Designing a minibinder against a FAS1 domain-containing protein

A glutamine stands between two leucines on one helix of the target, offering a polar amide amid nonpolar side chains. The target is a FAS1 domain-containing protein from leotiomyceta, and the design is a 64-residue minibinder.

Target sequence: MLSWSSLFLLATSALTLATPLRTRDAGTTLLVNDLLRLDRAIRTITYAAGNYTGGQAAYQPIRESFAEVNRTNRIAYYDAMTIDPQNFAESNQIIAVVANPIAPDITQAVNALIAKKALIDAAGLSKETADGLNLISYDHDTLSLEAVAPKLDPTTIPIAAGPVLQIDLDWRRGVVAFGGVPLAPITM

Starting binder: MKKPKKIIEFEAKKSKEDVFELFRKAFRKVLEELPDGDLPEYRISGVKIEKTSDGDYKFTFILS

Computed backbone of the complex, before any changes:
Amino acid sequence: MLSWSSLFLLATSALTLATPLRTRDAGTTLLVNDLLRLDRAIRTITYAAGNYTGGQAAYQPIRESFAEVNRTNRIAYYDAMTIDPQNFAESNQIIAVVANPIAPDITQAVNALIAKKALIDAAGLSKETADGLNLISYDHDTLSLEAVAPKLDPTTIPIAAGPVLQIDLDWRRGVVAFGGVPLAPITM
Amino acid sequence: MKKPKKIIEFEAKKSKEDVFELFRKAFRKVLEELPDGDLPEYRISGVKIEKTSDGDYKFTFILS
Repeated sequence: MLSWSSLFLLATSALTLATPLRTRDAGTTLLVNDLLRLDRAIRTITYAAGNYTGGQAAYQPIRESFAEVNRTNRIAYYDAMTIDPQNFAESNQIIAVVANPIAPDITQAVNALIAKKALIDAAGLSKETADGLNLISYDHDTLSLEAVAPKLDPTTIPIAAGPVLQIDLDWRRGVVAFGGVPLAPITM
Repeated sequence: MKKPKKIIEFEAKKSKEDVFELFRKAFRKVLEELPDGDLPEYRISGVKIEKTSDGDYKFTFILS
């Protein structure tokens, strides 16, 4: 007997393949792709810090990684300002990327920098590191609170709270670790 | 079993503010409760959001 299970399996496969990407997802896709590029930039901090052997000249890759995070964050900011409001499913796709991989990758980047604190301090680069982390923290706050959150479905805002806060805590922890004073939270 | 290092609560009146403003206020509250000196590696181990009997929201953040 060509089983009922065989017909069911083919139907589910065809349904999955026949589900087109919605054209309304263009804003979701744009922002998700921007956030994934930002994540790759964050991972370059981890790599650069891991390879840092001390001194002024060897710090240049860390400096470049900070600049790349700023650049990719600001692209995401301006693109988020342009997109239409996102529905529940679209909002959850955006939040999911922030929760994983971005939040844990930021924790790892900050830890990698702190692991090199003795070398950075000895090179006289603590202030530059703290200032760079403060700018990144400012860019995170503006991206999250000014650009992205107003586009999310309001029912998903509480879902975003944990990941966004985790990210801010980690950047501020880095600032303090290098002797900086964290910037005040932005007010709107 | 690990005890939380800090528990931060924020209560908000929904009838006067949208959820975006509540999120911003809750976020600001947590940051204001942080110590001024060295910051440990906090992990957000729990976020609880409750609707109170009056229809207001209560945010609870568990830092471990």

That glutamine is Gln166, and its neighbours are Leu165 and Leu169. All structures and binding outcomes here are computer predictions, not measurements. Each step makes edits to the parent sequence, meaning the best design up to that point.

1. L31N and L34W together are predicted to be deleterious. They put an amide in place of a leucine in the binder's first helix and a bulky indole in the following loop. Neither the starting design nor this variant docks reliably, so contacts cannot explain the result, and both edits are dropped.

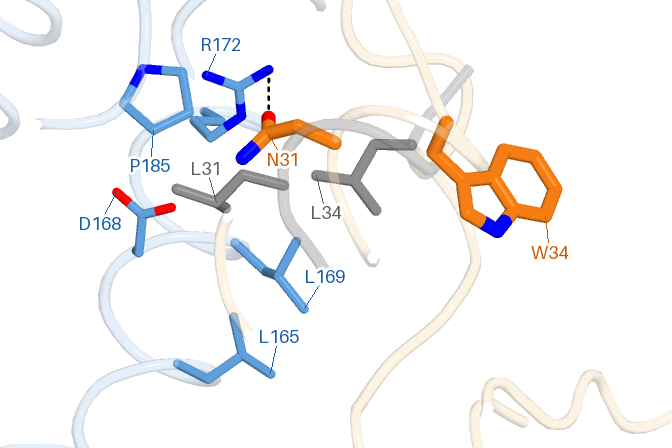
L31N and L34W near target Leu165, Asp168, Leu169, Arg172 and Pro185, with old side chains gray, new ones orange and target residues blue. In every panel, a dashed line is a polar contact in that particular model; some don't hold up in repeat predictions, and the text doesn't count them.

2. D36E leaves predicted binding about the same. This position in the binder's second helix keeps its negative charge and gains one methylene. The binder's placement is still uncertain, and Asp36 stays.

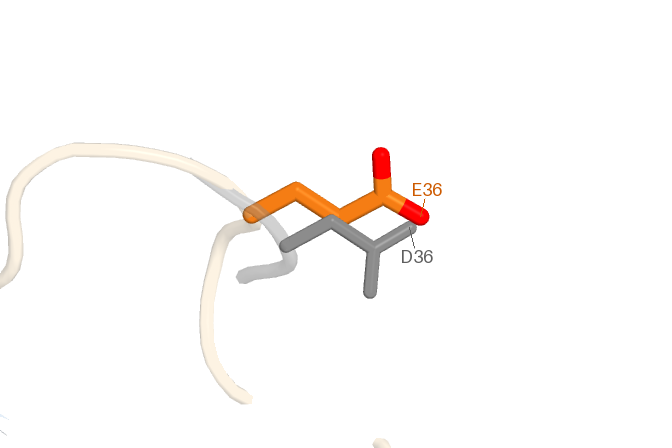
D36E, with no target residue near enough to be drawn.

3. With E41Q, R43L and F61L, the modelled interaction gets weaker. The edits remove charges from the binder's second helix and second strand, and an aromatic ring from its third strand. Without a trustworthy complex the cause remains open, and the parent sequence is unchanged.

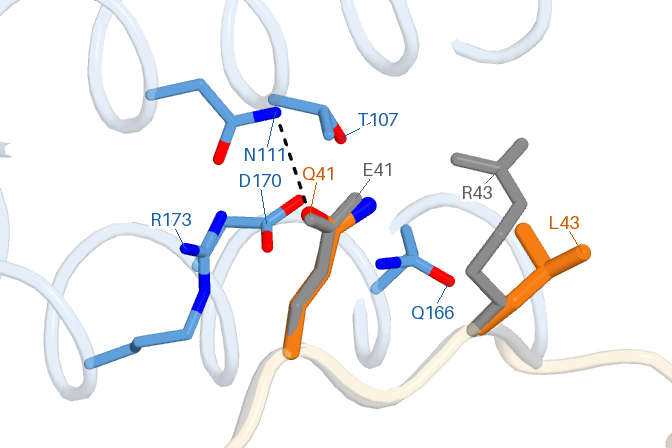
E41Q and R43L with target Thr107, Asn111, Gln166, Asp170 and Arg173.

4. I44V is predicted to stabilize the complex. The binder now takes up a defined position, with Val44, in its second strand, resting against target Gly162, Leu165 and Gln166 and hydrogen bonding through its backbone to Gln166. Valine keeps the branched shape that suits a strand but is one carbon smaller, which may let the backbone approach the target helix. The edit enters the parent sequence.

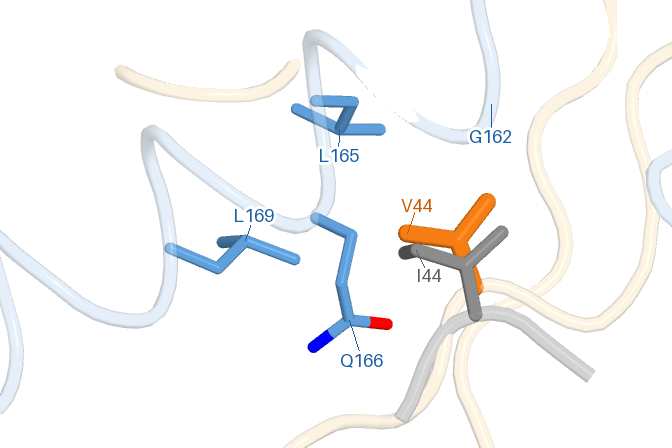
I44V with target Gly162, Leu165, Gln166 and Leu169.

5. R43E is predicted to be neutral. Binder Arg43, in the second strand, only grazes target Thr107 and Gln166, and glutamate grazes Gln166 alone. So little contact at this stage probably explains why reversing the charge is tolerated. Arginine is retained.

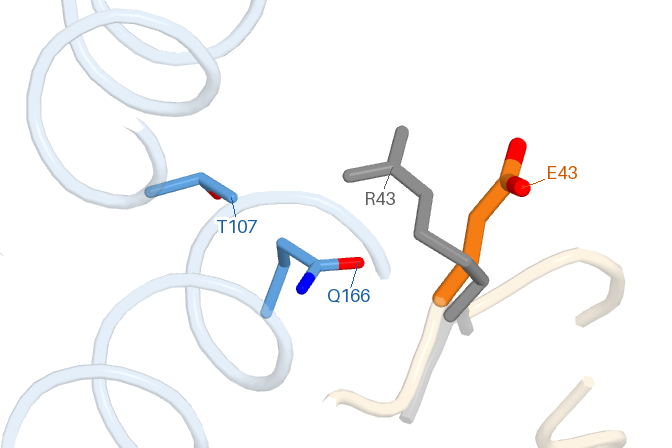
R43E with target Thr107 and Gln166.

6. After K51R, the modelled interaction is essentially unchanged. Binder Lys51, farther along the same strand, brushes target Trp4, while arginine finds no lasting partner. This conservative exchange appears peripheral to the interface and is not kept.

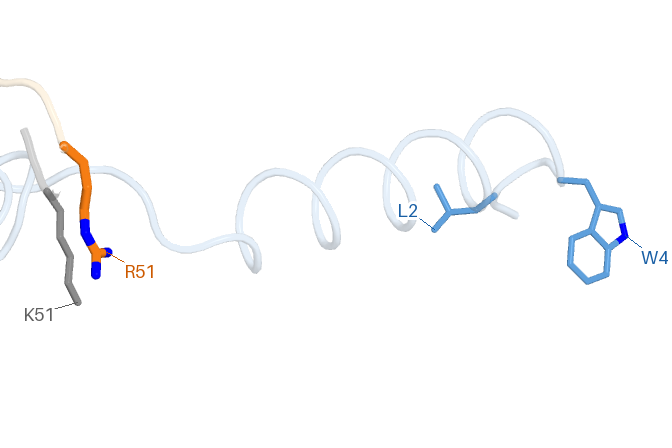
K51R with target Leu2 and Trp4.

7. F23Y makes little difference to predicted binding. In the binder's first helix, Phe23 lies against target Leu145, Ile157 and Ala161. Tyrosine keeps the latter two and hydrogen bonds to the Ala161 backbone, but gives up Leu145. The polar gain and nonpolar loss may cancel, and phenylalanine stays.

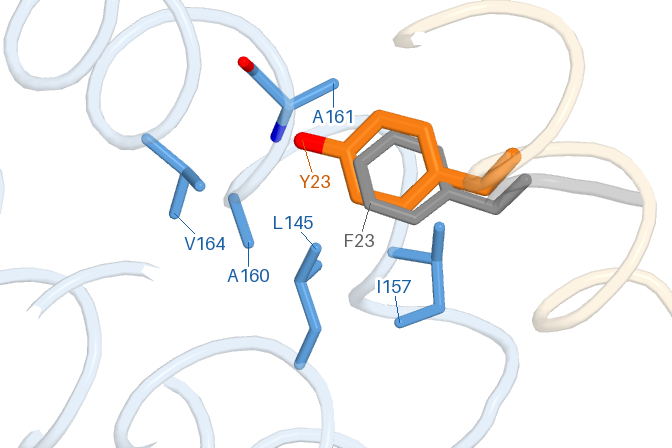
F23Y with target Leu145, Ile157, Ala160, Ala161 and Val164.

8. The variant carrying E50I and F61P is expected to be a weaker binder. In the parent sequence, Glu50 of the second strand has no persistent target contact, while Phe61 of the third meets target Leu165. The variant cannot be placed with confidence. Proline removes both the ring and a backbone hydrogen bond donor, so it may disrupt the strand, though its effect is not separated from that of E50I. Both are discarded.

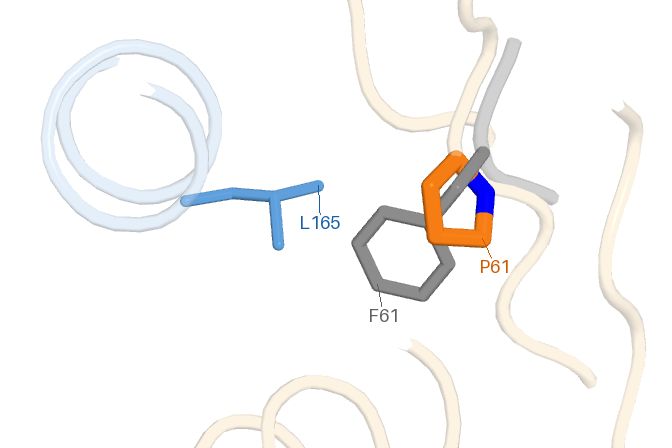
F61P with target Leu165.

9. D38V, E41W and K51V are predicted to destabilize the complex greatly. Beforehand, binder Glu41 in the second helix leans on target Arg173, while Asp38 and Lys51 lightly touch target Val176 and Trp4, respectively. Afterwards, no reliable docking remains. Replacing three charged side chains with hydrophobic ones may suit this surface poorly, especially beside an arginine, but no single edit can be blamed. None is kept.

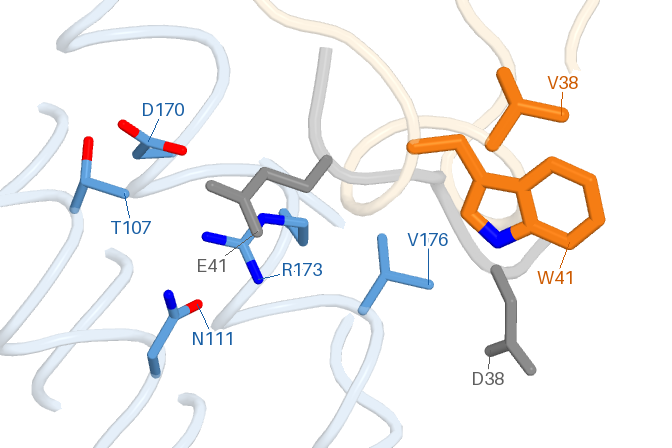
E41W and D38V, overlaid on the earlier design's pose, with target Thr107, Asn111, Asp170, Arg173 and Val176.

10. Predicted binding is weaker with Y42W. Binder Tyr42, in a loop, hydrogen bonds through its backbone to target Gln166 and sits against Leu169. Tryptophan preserves the bond but loses the leucine contact, suggesting that the larger ring fits less well. Elsewhere, binder Arg43 gains a hydrogen bond to target Thr107, and binder Arg28 loses its packing against Pro185. Tyrosine remains.

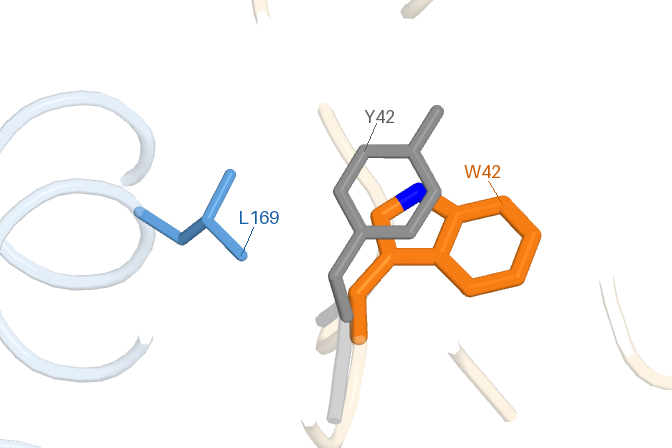
Y42W with target Leu169.

11. With F20Q, the modelled interaction gets much stronger. Binder Phe20, in the first helix, covers target Ala149, Pro150, Pro154 and Ile157. Glutamine keeps these contacts and adds a hydrogen bond to the backbone of Leu152, in a target loop. Loops often leave backbone groups free to pair, which plausibly favors an amide over a phenyl ring here. Binder Val19 also gains target Pro154 and Ile157, and Phe23 gains Val164, although Val44 loses Gly162. The edit is carried forward.

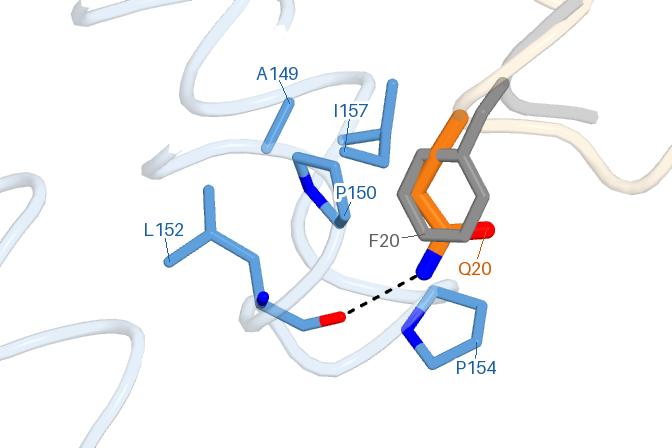
F20Q with target Ala149, Pro150, Leu152, Pro154 and Ile157.

12. S15A is predicted to be strongly deleterious. Neither residue at this binder loop position holds a contact with the target, so the effect appears indirect. Binder Gln20 shifts its hydrogen bond from the backbone of target Leu152 to that of Ala149 and leaves Pro154, while binder Arg43 loses a salt bridge that it makes with target Asp170 in the parent sequence. The serine hydroxyl may help position the first helix, as serines just ahead of helices often do. Ser15 stays.

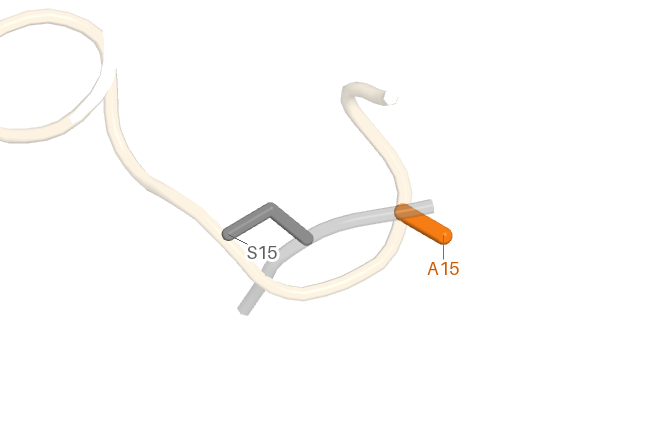
S15A, with no target residue close enough to show.

13. Combining R28W, L31M and L39K makes predicted binding much weaker. In the parent's first helix, Arg28 skims target Pro185, Ile186 and Thr187, and Leu31 nestles against Asp168, Arg172 and Pro185. Binder Leu39, in the second helix, lies along target Arg172, Arg173 and Val176. The variant has no dependable placement. A lysine beside two arginines could be repelled, but the other edits may also contribute. All three are rejected.

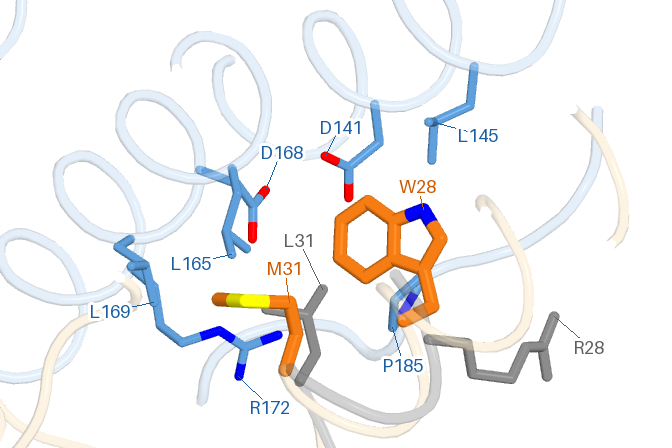
R28W and L31M, overlaid on the earlier design's pose, with target residues including Leu145, Asp168, Arg172 and Pro185.

14. The design with R24K, R28K and G37E is expected to be a stronger binder. In the binder's first helix, Lys24 keeps the arginine's contact with target Leu145 and adds a salt bridge to Glu146. Binder Lys28 settles onto target Pro185 and Thr187, which arginine only skimmed. In the second helix, Glu37 loses glycine's faint contact with target Val176. The lysines offer the visible explanation, yet glutamate could also steady the helix, so credit cannot be assigned. All three join the parent sequence.

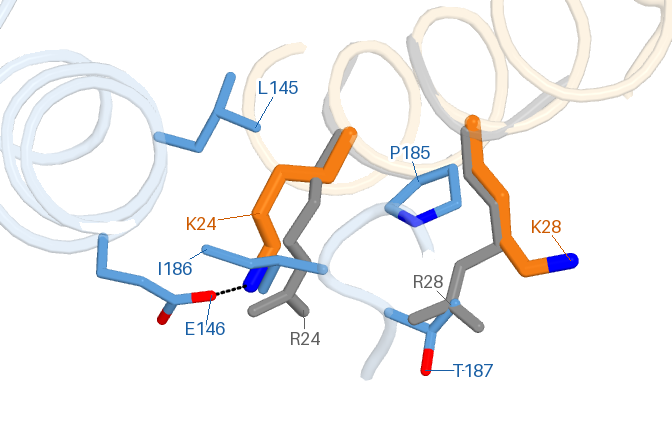
R24K and R28K with target Leu145, Glu146, Pro185, Ile186 and Thr187.

15. F27I and K28Y are predicted to be beneficial as a pair. Both lie in the binder's first helix. Ile27 retains target Leu145 and Leu165 but gives up Val164 and Asp168. Tyr28 keeps target Pro185 and trades Thr187 for Leu145 and Ile186, so its ring spans a helix and a loop. Binder Phe23 gains target Ala149, while binder Leu34 loses Leu169. Moving the aromatic bulk along by one position may fit this nonpolar patch better, and both edits are kept.

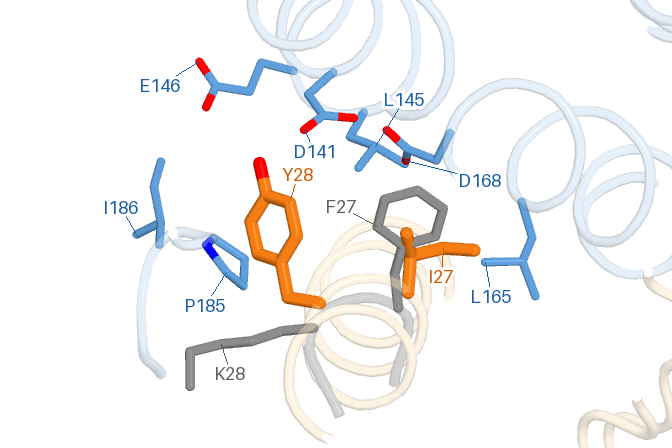
F27I and K28Y with target residues including Leu145, Leu165, Asp168, Pro185 and Ile186.

16. Y28K, D36E and R43K are predicted to destabilize the complex. Binder Lys28 contacts target Pro185 and Thr187 but lacks tyrosine's hold on Leu145 and Ile186. Binder Asp36 rests on target Val176 and Pro182, whereas glutamate merely brushes Val176. Binder Arg43, despite the nearby positive charge of target Arg173, hydrogen bonds to Thr107, lies against Gln166 and forms a salt bridge with Asp170; lysine only grazes Gln166.

Elsewhere, binder Leu34 regains target Leu169, Leu39 exchanges Leu169 for Val176, and Glu41 approaches the similarly charged target Asp170. Several of these changes could contribute, and the edits are not adopted.

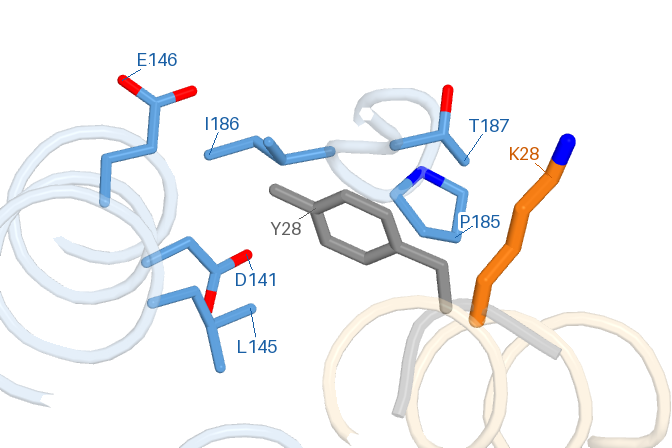
Y28K with target Asp141, Leu145, Glu146, Pro185, Ile186 and Thr187.

The best design overall is the product of step 15, which differs from the start by F20Q, R24K, F27I, R28Y, G37E and I44V. Its interface is modelled with confidence, and its predicted binding is much stronger than that of the starting design.

Final binder: MKKPKKIIEFEAKKSKEDVQELFKKAIYKVLEELPDEDLPEYRVSGVKIEKTSDGDYKFTFILS

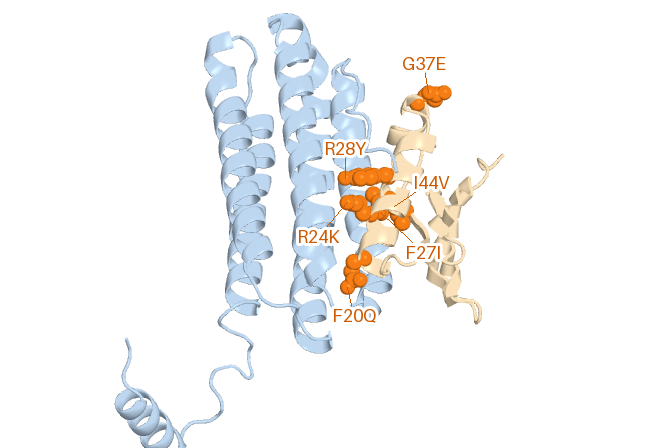
The whole final complex, with the target pale blue, the binder pale orange and side chains that differ from the start as orange spheres.

The predictions favor a binder that covers target Leu145, Ile157, Ala161 and Leu165 with nonpolar side chains. Binder Val19, Phe23, Ile27 and Val30 supply these from the first helix, and Val44, Val47, Ile49 and Phe61 from the strands. Binder Leu31 and Leu39 extend the packing toward target Arg172, and Asp36 reaches Val176 and Pro182.

The clearest preferences come from single edits. Binder position 20 favors glutamine, which both packs and bonds to the target's Leu152 backbone, and position 44 favors a compact valine beside target Gln166. Support for binder Tyr28, bridging target Leu145 and Pro185, comes only from combined edits. The same holds for binder Arg43, which pairs with target Asp170 in the final design but is replaceable in an earlier one.

The predictions argue against tryptophan at binder position 42 and against alanine in place of Ser15, even though that serine has no steady contact of its own. Less certainly, because they are tested only in groups, they also disfavor proline in the third strand, hydrophobic replacements for the second helix's acidic residues, and a positive charge at position 39 facing the target's arginines.